# Mutations in a minibinder against NADH dehydrogenase assembly factor 3

The target was NADH dehydrogenase [ubiquinone] 1 alpha subcomplex assembly factor 3 from Pseudomonadota.

Target sequence: MHIQQDETTATYQIKRYEPGKIWINEACYEQSVIIRPHQLIVPWEPNQFADLTTRHFESLYDNKPDILLLGTGEISAIPSDDLLQELWQKGIGIEFMDSRRACFTYTVLAAEERNVAACIIIQ

Starting binder sequence: SREELMKALSRLTAIIGKAHGLSEEEQRQAREFALKKFAVKDKAFKAKHGGPPLSETETAAVLINFLLQFPDELAAQ

Modelled complex:
Amino acid sequence: MHIQQDETTATYQIKRYEPGKIWINEACYEQSVIIRPHQLIVPWEPNQFADLTTRHFESLYDNKPDILLLGTGEISAIPSDDLLQELWQKGIGIEFMDSRRACFTYTVLAAEERNVAACIIIQ
Amino acid sequence: SREELMKALSRLTAIIGKAHGLSEEEQRQAREFALKKFAVKDKAFKAKHGGPPLSETETAAVLINFLLQFPDELAAQ
Repeated sequence: MHIQQDETTATYQIKRYEPGKIWINEACYEQSVIIRPHQLIVPWEPNQFADLTTRHFESLYDNKPDILLLGTGEISAIPSDDLLQELWQKGIGIEFMDSRRACFTYTVLAAEERNVAACIIIQ
Repeated sequence: SREELMKALSRLTAIIGKAHGLSEEEQRQAREFALKKFAVKDKAFKAKHGGPPLSETETAAVLINFLLQFPDELAAQ
């Protein structure tokens, strides 16, 4: 059996997700995060989806990802039109889903060396 | 293009199918499910923004999200 040892060049890899916990590399975090292949922001301020505002995404504006994945927590939720429109006007494409799907989607896209960022609500 | 979409869909379905243990028939159903959902979302996106089509990376993200919903959809039946 041949095992590929260089499937990703990302500095930060999501290893496991459970509601309330995310394992990135060798660490387990119990806080919301923003993860990119070469950048990790922890803690990310919002602990729950209802607290999200447009300002929570401002760190992305100077180095915009090709796609932003929003993990909305344990349950899938739809962001406000104001949030979606603001991100669109900043040139940021967004896809939203529950946080488990966001972690999986991020992992697939990051393994393809795509310019992806995931904002994961941990709860 | 449609050709590029179908190539991406096939590749992503194989990844998702392997991860979730989907049979070849279930993968075919997943592709049909995701393609139908993508067409609706793509049409709505173009109507709302009027701009260029979704990028390759955005398309991949959308397809993965719909493909991940298929196992839940199958279980709900």

All structures and changes in binding described here were predicted computationally, not measured.

## 1. K48R

The model suggested that K48R left affinity about where it was in the parent, the best design so far. On binder helix 2, lysine had only grazed target D81 and Q85, and arginine grazed Q85 alone. Neither cation was firmly engaged, and the mutation was dropped.

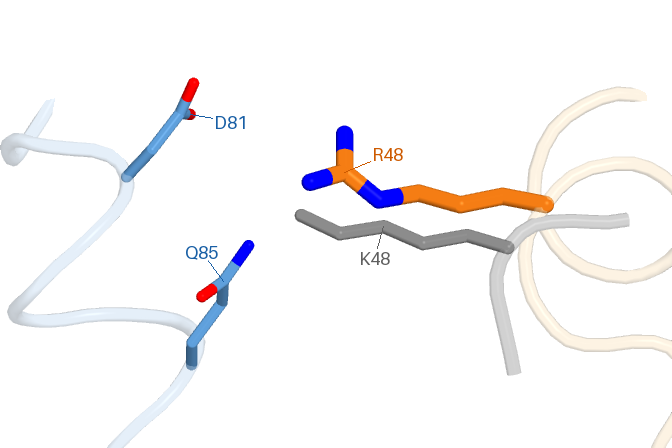
K48R near target D81 and Q85, with the old side chain gray, the new one orange and target residues blue. These views use one predicted model apiece and draw its polar contacts as dashes; the text follows the consensus of the predictions, so the two can differ.

## 2. L12Y

L12Y, in binder helix 1, was predicted to favor binding. Leucine had hardly reached target V108 and E112, whereas tyrosine lay against both and hydrogen-bonded to E112 and R114. A long aromatic side chain with a polar tip probably suited this boundary between hydrophobic and charged surface. This candidate became the parent.

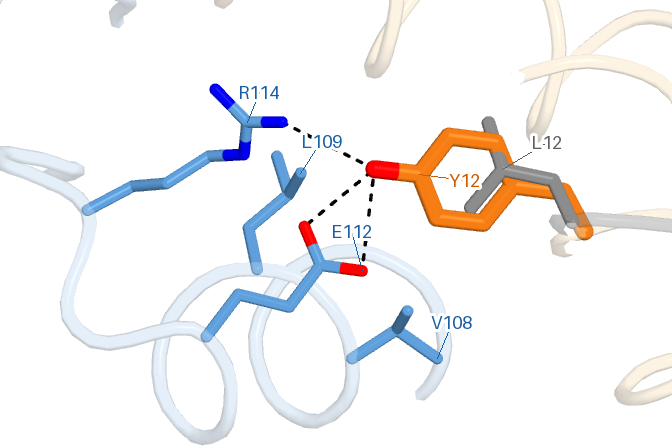
L12Y with target V108, L109, E112 and R114.

## 3. K41R

For K41R, the computed verdict was neutral. Lysine on binder helix 2 had formed a salt bridge with target E95, and arginine preserved it, suggesting that either positive side chain could serve. The parent was retained.

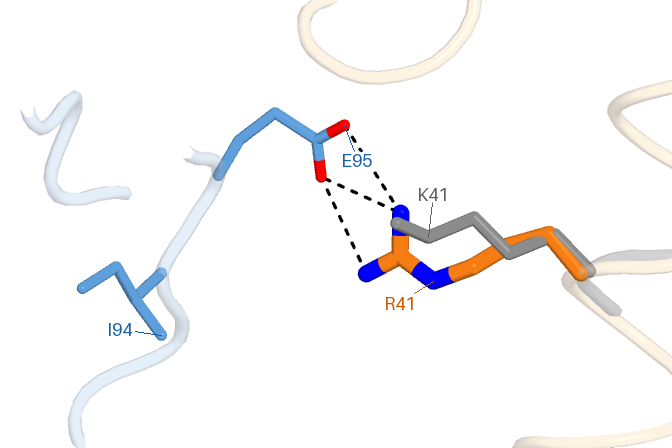
K41R beside target I94 and E95.

## 4. I64V+Q69L

According to the structural model, I64V+Q69L sharply decreased binding. On binder helix 3, I64 had rested against target T105, V108 and L109, but the shorter valine reached only T105. Leucine at binder position 69 still touched target R101, as glutamine had. Lost hydrophobic packing was a plausible cause, although neither mutation was tested alone. Both were discarded.

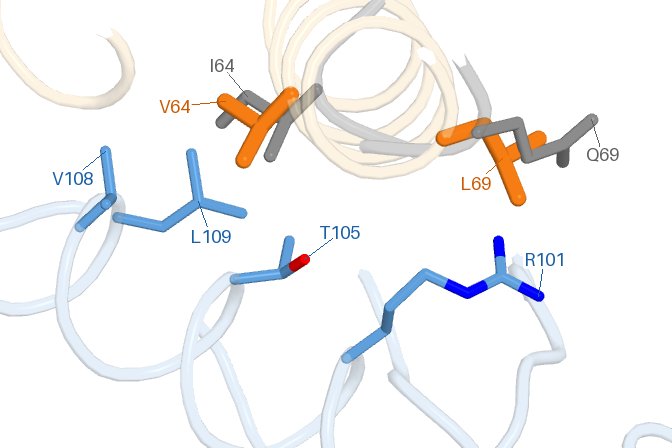
I64V+Q69L with target R101, T105, V108 and L109.

## 5. Y12I

Incorporating Y12I was predicted to reduce affinity greatly. Isoleucine kept the contact with target V108 but could not reproduce tyrosine's hydrogen bonds to E112 and R114. Nearby, binder I15 exchanged target V108 for F104, and binder A19 lost F104. Hydrophobicity alone appeared insufficient here, and Y12 was kept.

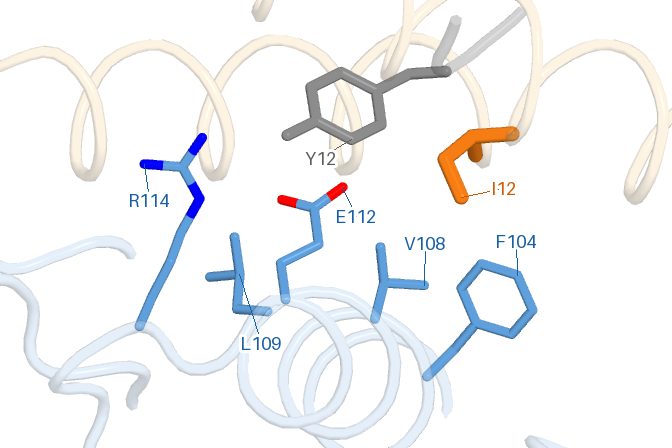
Y12I with target F104, V108, E112 and R114.

## 6. V62A

The model suggested that V62A raised affinity. Valine and alanine at this helix 3 position both made only marginal contact with target E95, while binder E58 gained a contact with target G93. The smaller side chain may have let the helix settle, but the contacts did not clearly explain the gain. V62A was carried into the parent.

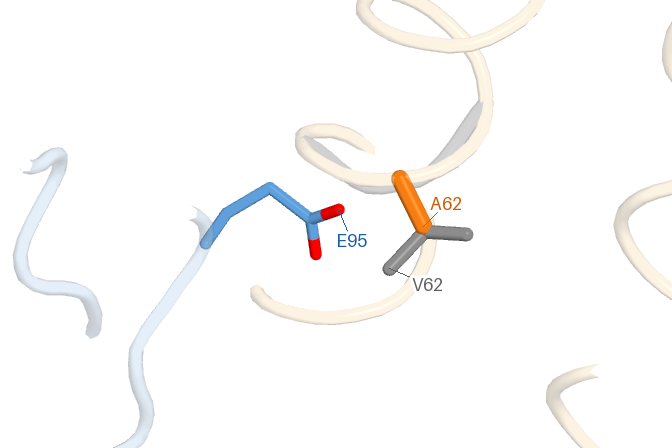
V62A near target E95.

## 7. H20F

H20F, in binder helix 1, had a neutral predicted influence on binding. Histidine had made no persistent contact with the target, and phenylalanine reached target F104. Binder I16, A19 and L68 already contacted that ring, so further coverage may have added little. The parent was unchanged.

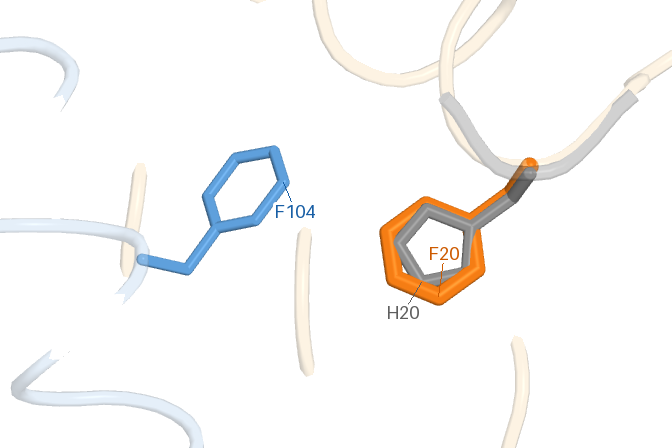
H20F beside target F104.

## 8. I64L

For I64L, the modelled effect on binding was negligible. Leucine preserved isoleucine's contacts with target T105, V108 and L109, and binder I15 gained a contact with target F104. This largely nonpolar patch apparently accepted different branching when side-chain size was maintained. I64 was retained.

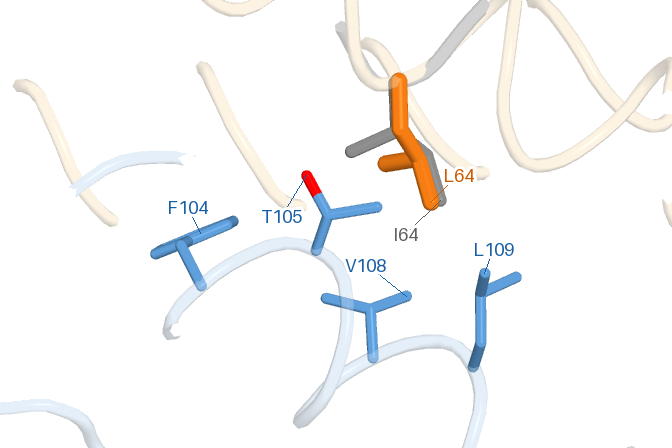
I64L against target F104, T105, V108 and L109.

## 9. Y12L+I64T

According to the model, Y12L+I64T strongly decreased binding. Leucine gave up tyrosine's hydrogen bonds and only skimmed target V108 and E112. The smaller, more polar threonine kept target T105 but lost V108 and L109. Binder N65 also traded a hydrogen bond to the target F96 backbone for one to R101. Candidate 2 implied a cost for reverting Y12, but the share due to I64T was unresolved. Neither was adopted.

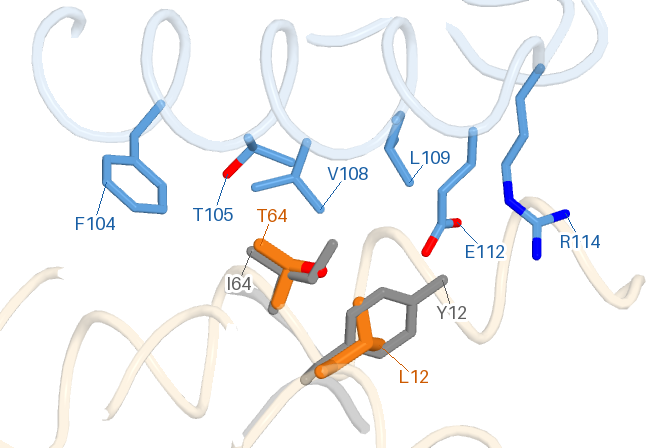
Y12L+I64T with target T105, V108, L109, E112 and R114.

## 10. E58D

Incorporating E58D was expected to reduce affinity. Glutamate on binder helix 3 had contacted target I67 and G93, whereas aspartate reached only I67. Binder N65 lost its hydrogen bond to target E95, although binder E56 gained a salt bridge with target R114. Because charge was conserved, the shorter reach was a likely cause. E58 was kept.

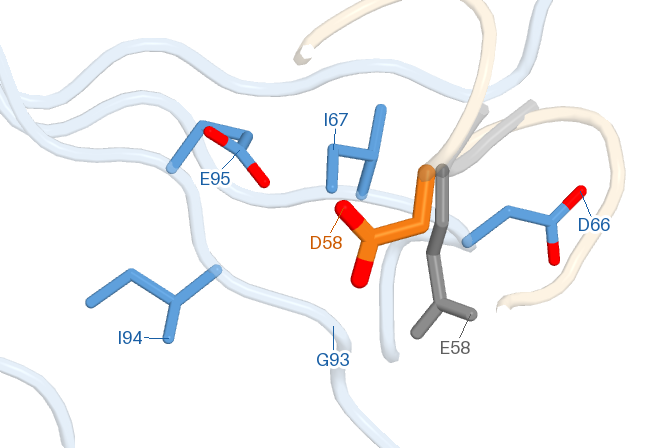
E58D near target I67, G93 and E95.

## 11. A19Y

The model suggested that A19Y left affinity essentially unchanged. Alanine on binder helix 1 already touched target F104, and the much larger tyrosine found no additional partner. The position seemed to have room for bulk without rewarding it, and the mutation was not retained.

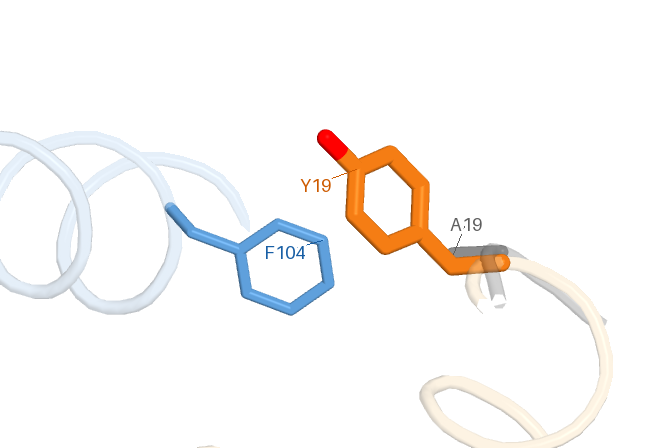
A19Y beside target F104.

## 12. Y12D

Y12D was predicted to disfavor binding strongly. Aspartate lost tyrosine's packing and hydrogen bonds and placed a negative charge near target E112, probably adding repulsion. Binder I15 also lost target V108, A61 lost target E95, and N65 lost its hydrogen bond to the target F96 backbone. The candidate was rejected.

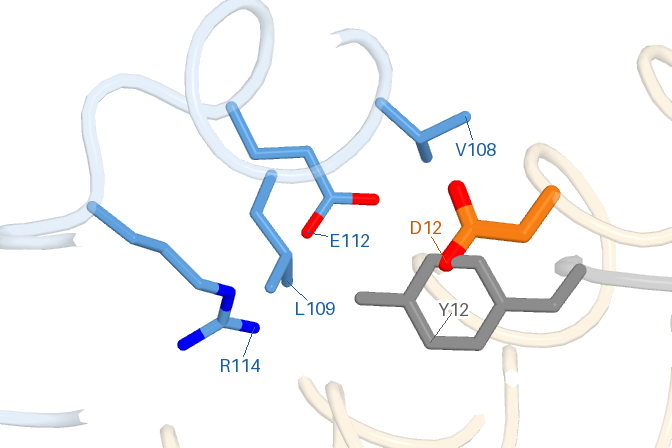
Y12D with target V108, E112 and R114.

## 13. A61M

For A61M, the computed verdict was highly unfavorable. Alanine on binder helix 3 had sat against target I67 and E95. Methionine instead contacted target L69, E95 and T105, and the binder shifted on the target. Despite new polar contacts elsewhere, binder Y12 lost its hydrogen bond to R114, I16 lost F104, and K41 lost its salt bridge with E95. The site was probably too tight for methionine, and A61 was kept.

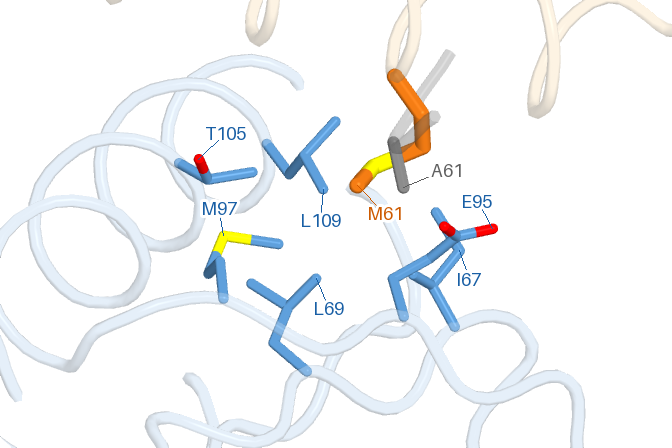
A61M among target I67, L69, E95 and T105.

## 14. R11K

According to the model, R11K left binding largely unaffected. Lysine on binder helix 1 maintained arginine's salt bridge with target E112, while lying near the like-charged target R114. Either cation appeared adequate, and the parent was retained.

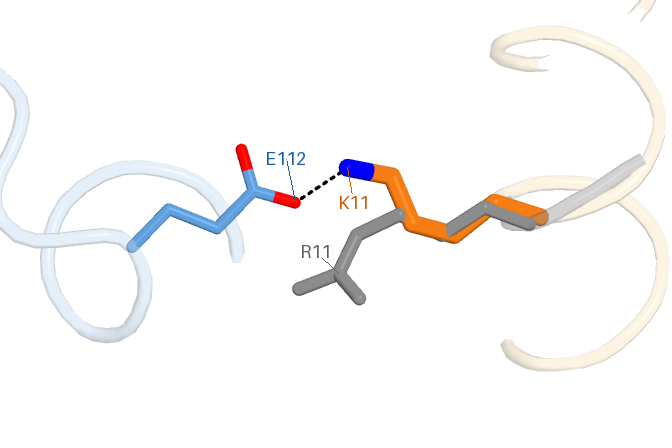
R11K beside target E112.

## 15. F45V+E58F

Incorporating F45V+E58F was predicted to reduce affinity. Valine on binder helix 2 still touched target W88, though with less surface to offer than phenylalanine. F58 kept glutamate's contacts with target I67 and G93 and added W88, while binder A61 lost target E95. The contacts did not reveal which mutation was responsible, and both were discarded.

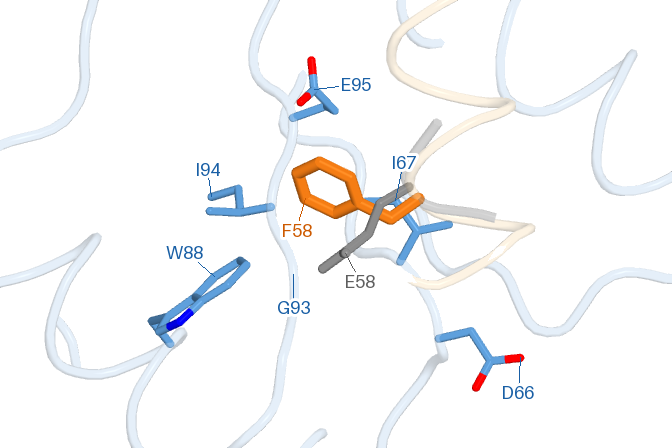
E58F with target I67, W88, G93 and E95.

## 16. Y12V

The model suggested that Y12V left affinity far lower than before. Valine contacted target F104 and V108 but lacked tyrosine's hydrogen bonds to E112 and R114. Binder I15 moved from V108 to F104, and I16 and A19 both lost F104. As with isoleucine, a short branched side chain seemed to unsettle the packing of helix 1. Y12 was retained.

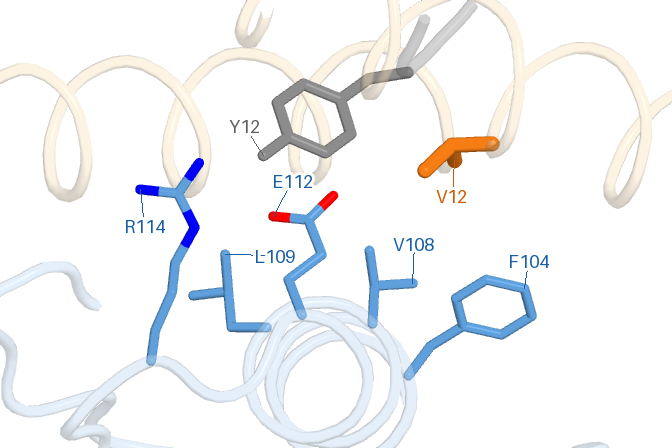
Y12V with target F104, V108, E112 and R114.

## 17. H20F+P52V

H20F+P52V was predicted to favor binding. Neither original residue had made a lasting target contact. F20 only brushed target F104, while V52, in the binder loop before helix 3, lay against target W88. Salt bridges also appeared between binder K48 and target D81 and between binder E56 and target R114. H20F alone had been neutral, which pointed to P52V, although it may have depended on F20. Both mutations were kept.

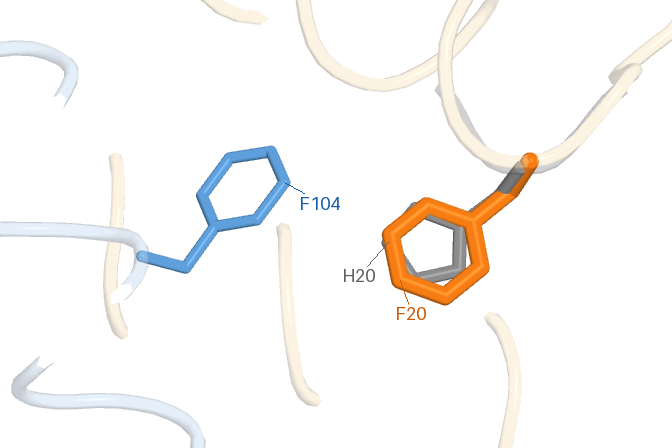
H20F beside target F104.

## Final design

Candidate 17, carrying L12Y+H20F+P52V+V62A relative to the start, was the best overall. It was predicted to bind far better than the starting design, with a confidently modelled interface.

Final binder sequence: SREELMKALSRYTAIIGKAFGLSEEEQRQAREFALKKFAVKDKAFKAKHGGVPLSETETAAALINFLLQFPDELAAQ

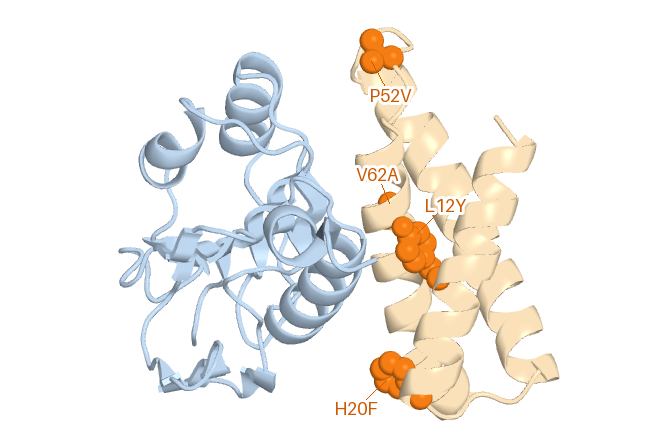
The final complex, with the target pale blue, the binder pale orange and side chains differing from the start as orange spheres.

## What the predictions favored

The predictions favored hydrophobic coverage of the target helix bearing F104, T105, V108 and L109, supplied by binder I15, I16, A19, I64 and L68. Isoleucine or leucine served at position 64. At position 12, tyrosine outperformed every alternative tried, probably by combining packing against target V108 with hydrogen bonds to E112 and R114.

Along the target strands, the preferred binder residues were alanine at 61 and 62 and glutamate at 58, with N65 hydrogen-bonding to target E95. Binder F45, H49 and V52 covered target W88. Lysine or arginine served at binder positions 11 and 41, opposite target E112 and E95, respectively.

The predictions argued against aliphatic or acidic residues at binder position 12, a long side chain at 61 and shortening E58 to aspartate. Smaller residues at 64 and F45V+E58F were also suspect, although these were tested only as paired mutations. Added aromatic bulk at 19 or 20 brought no predicted benefit on its own.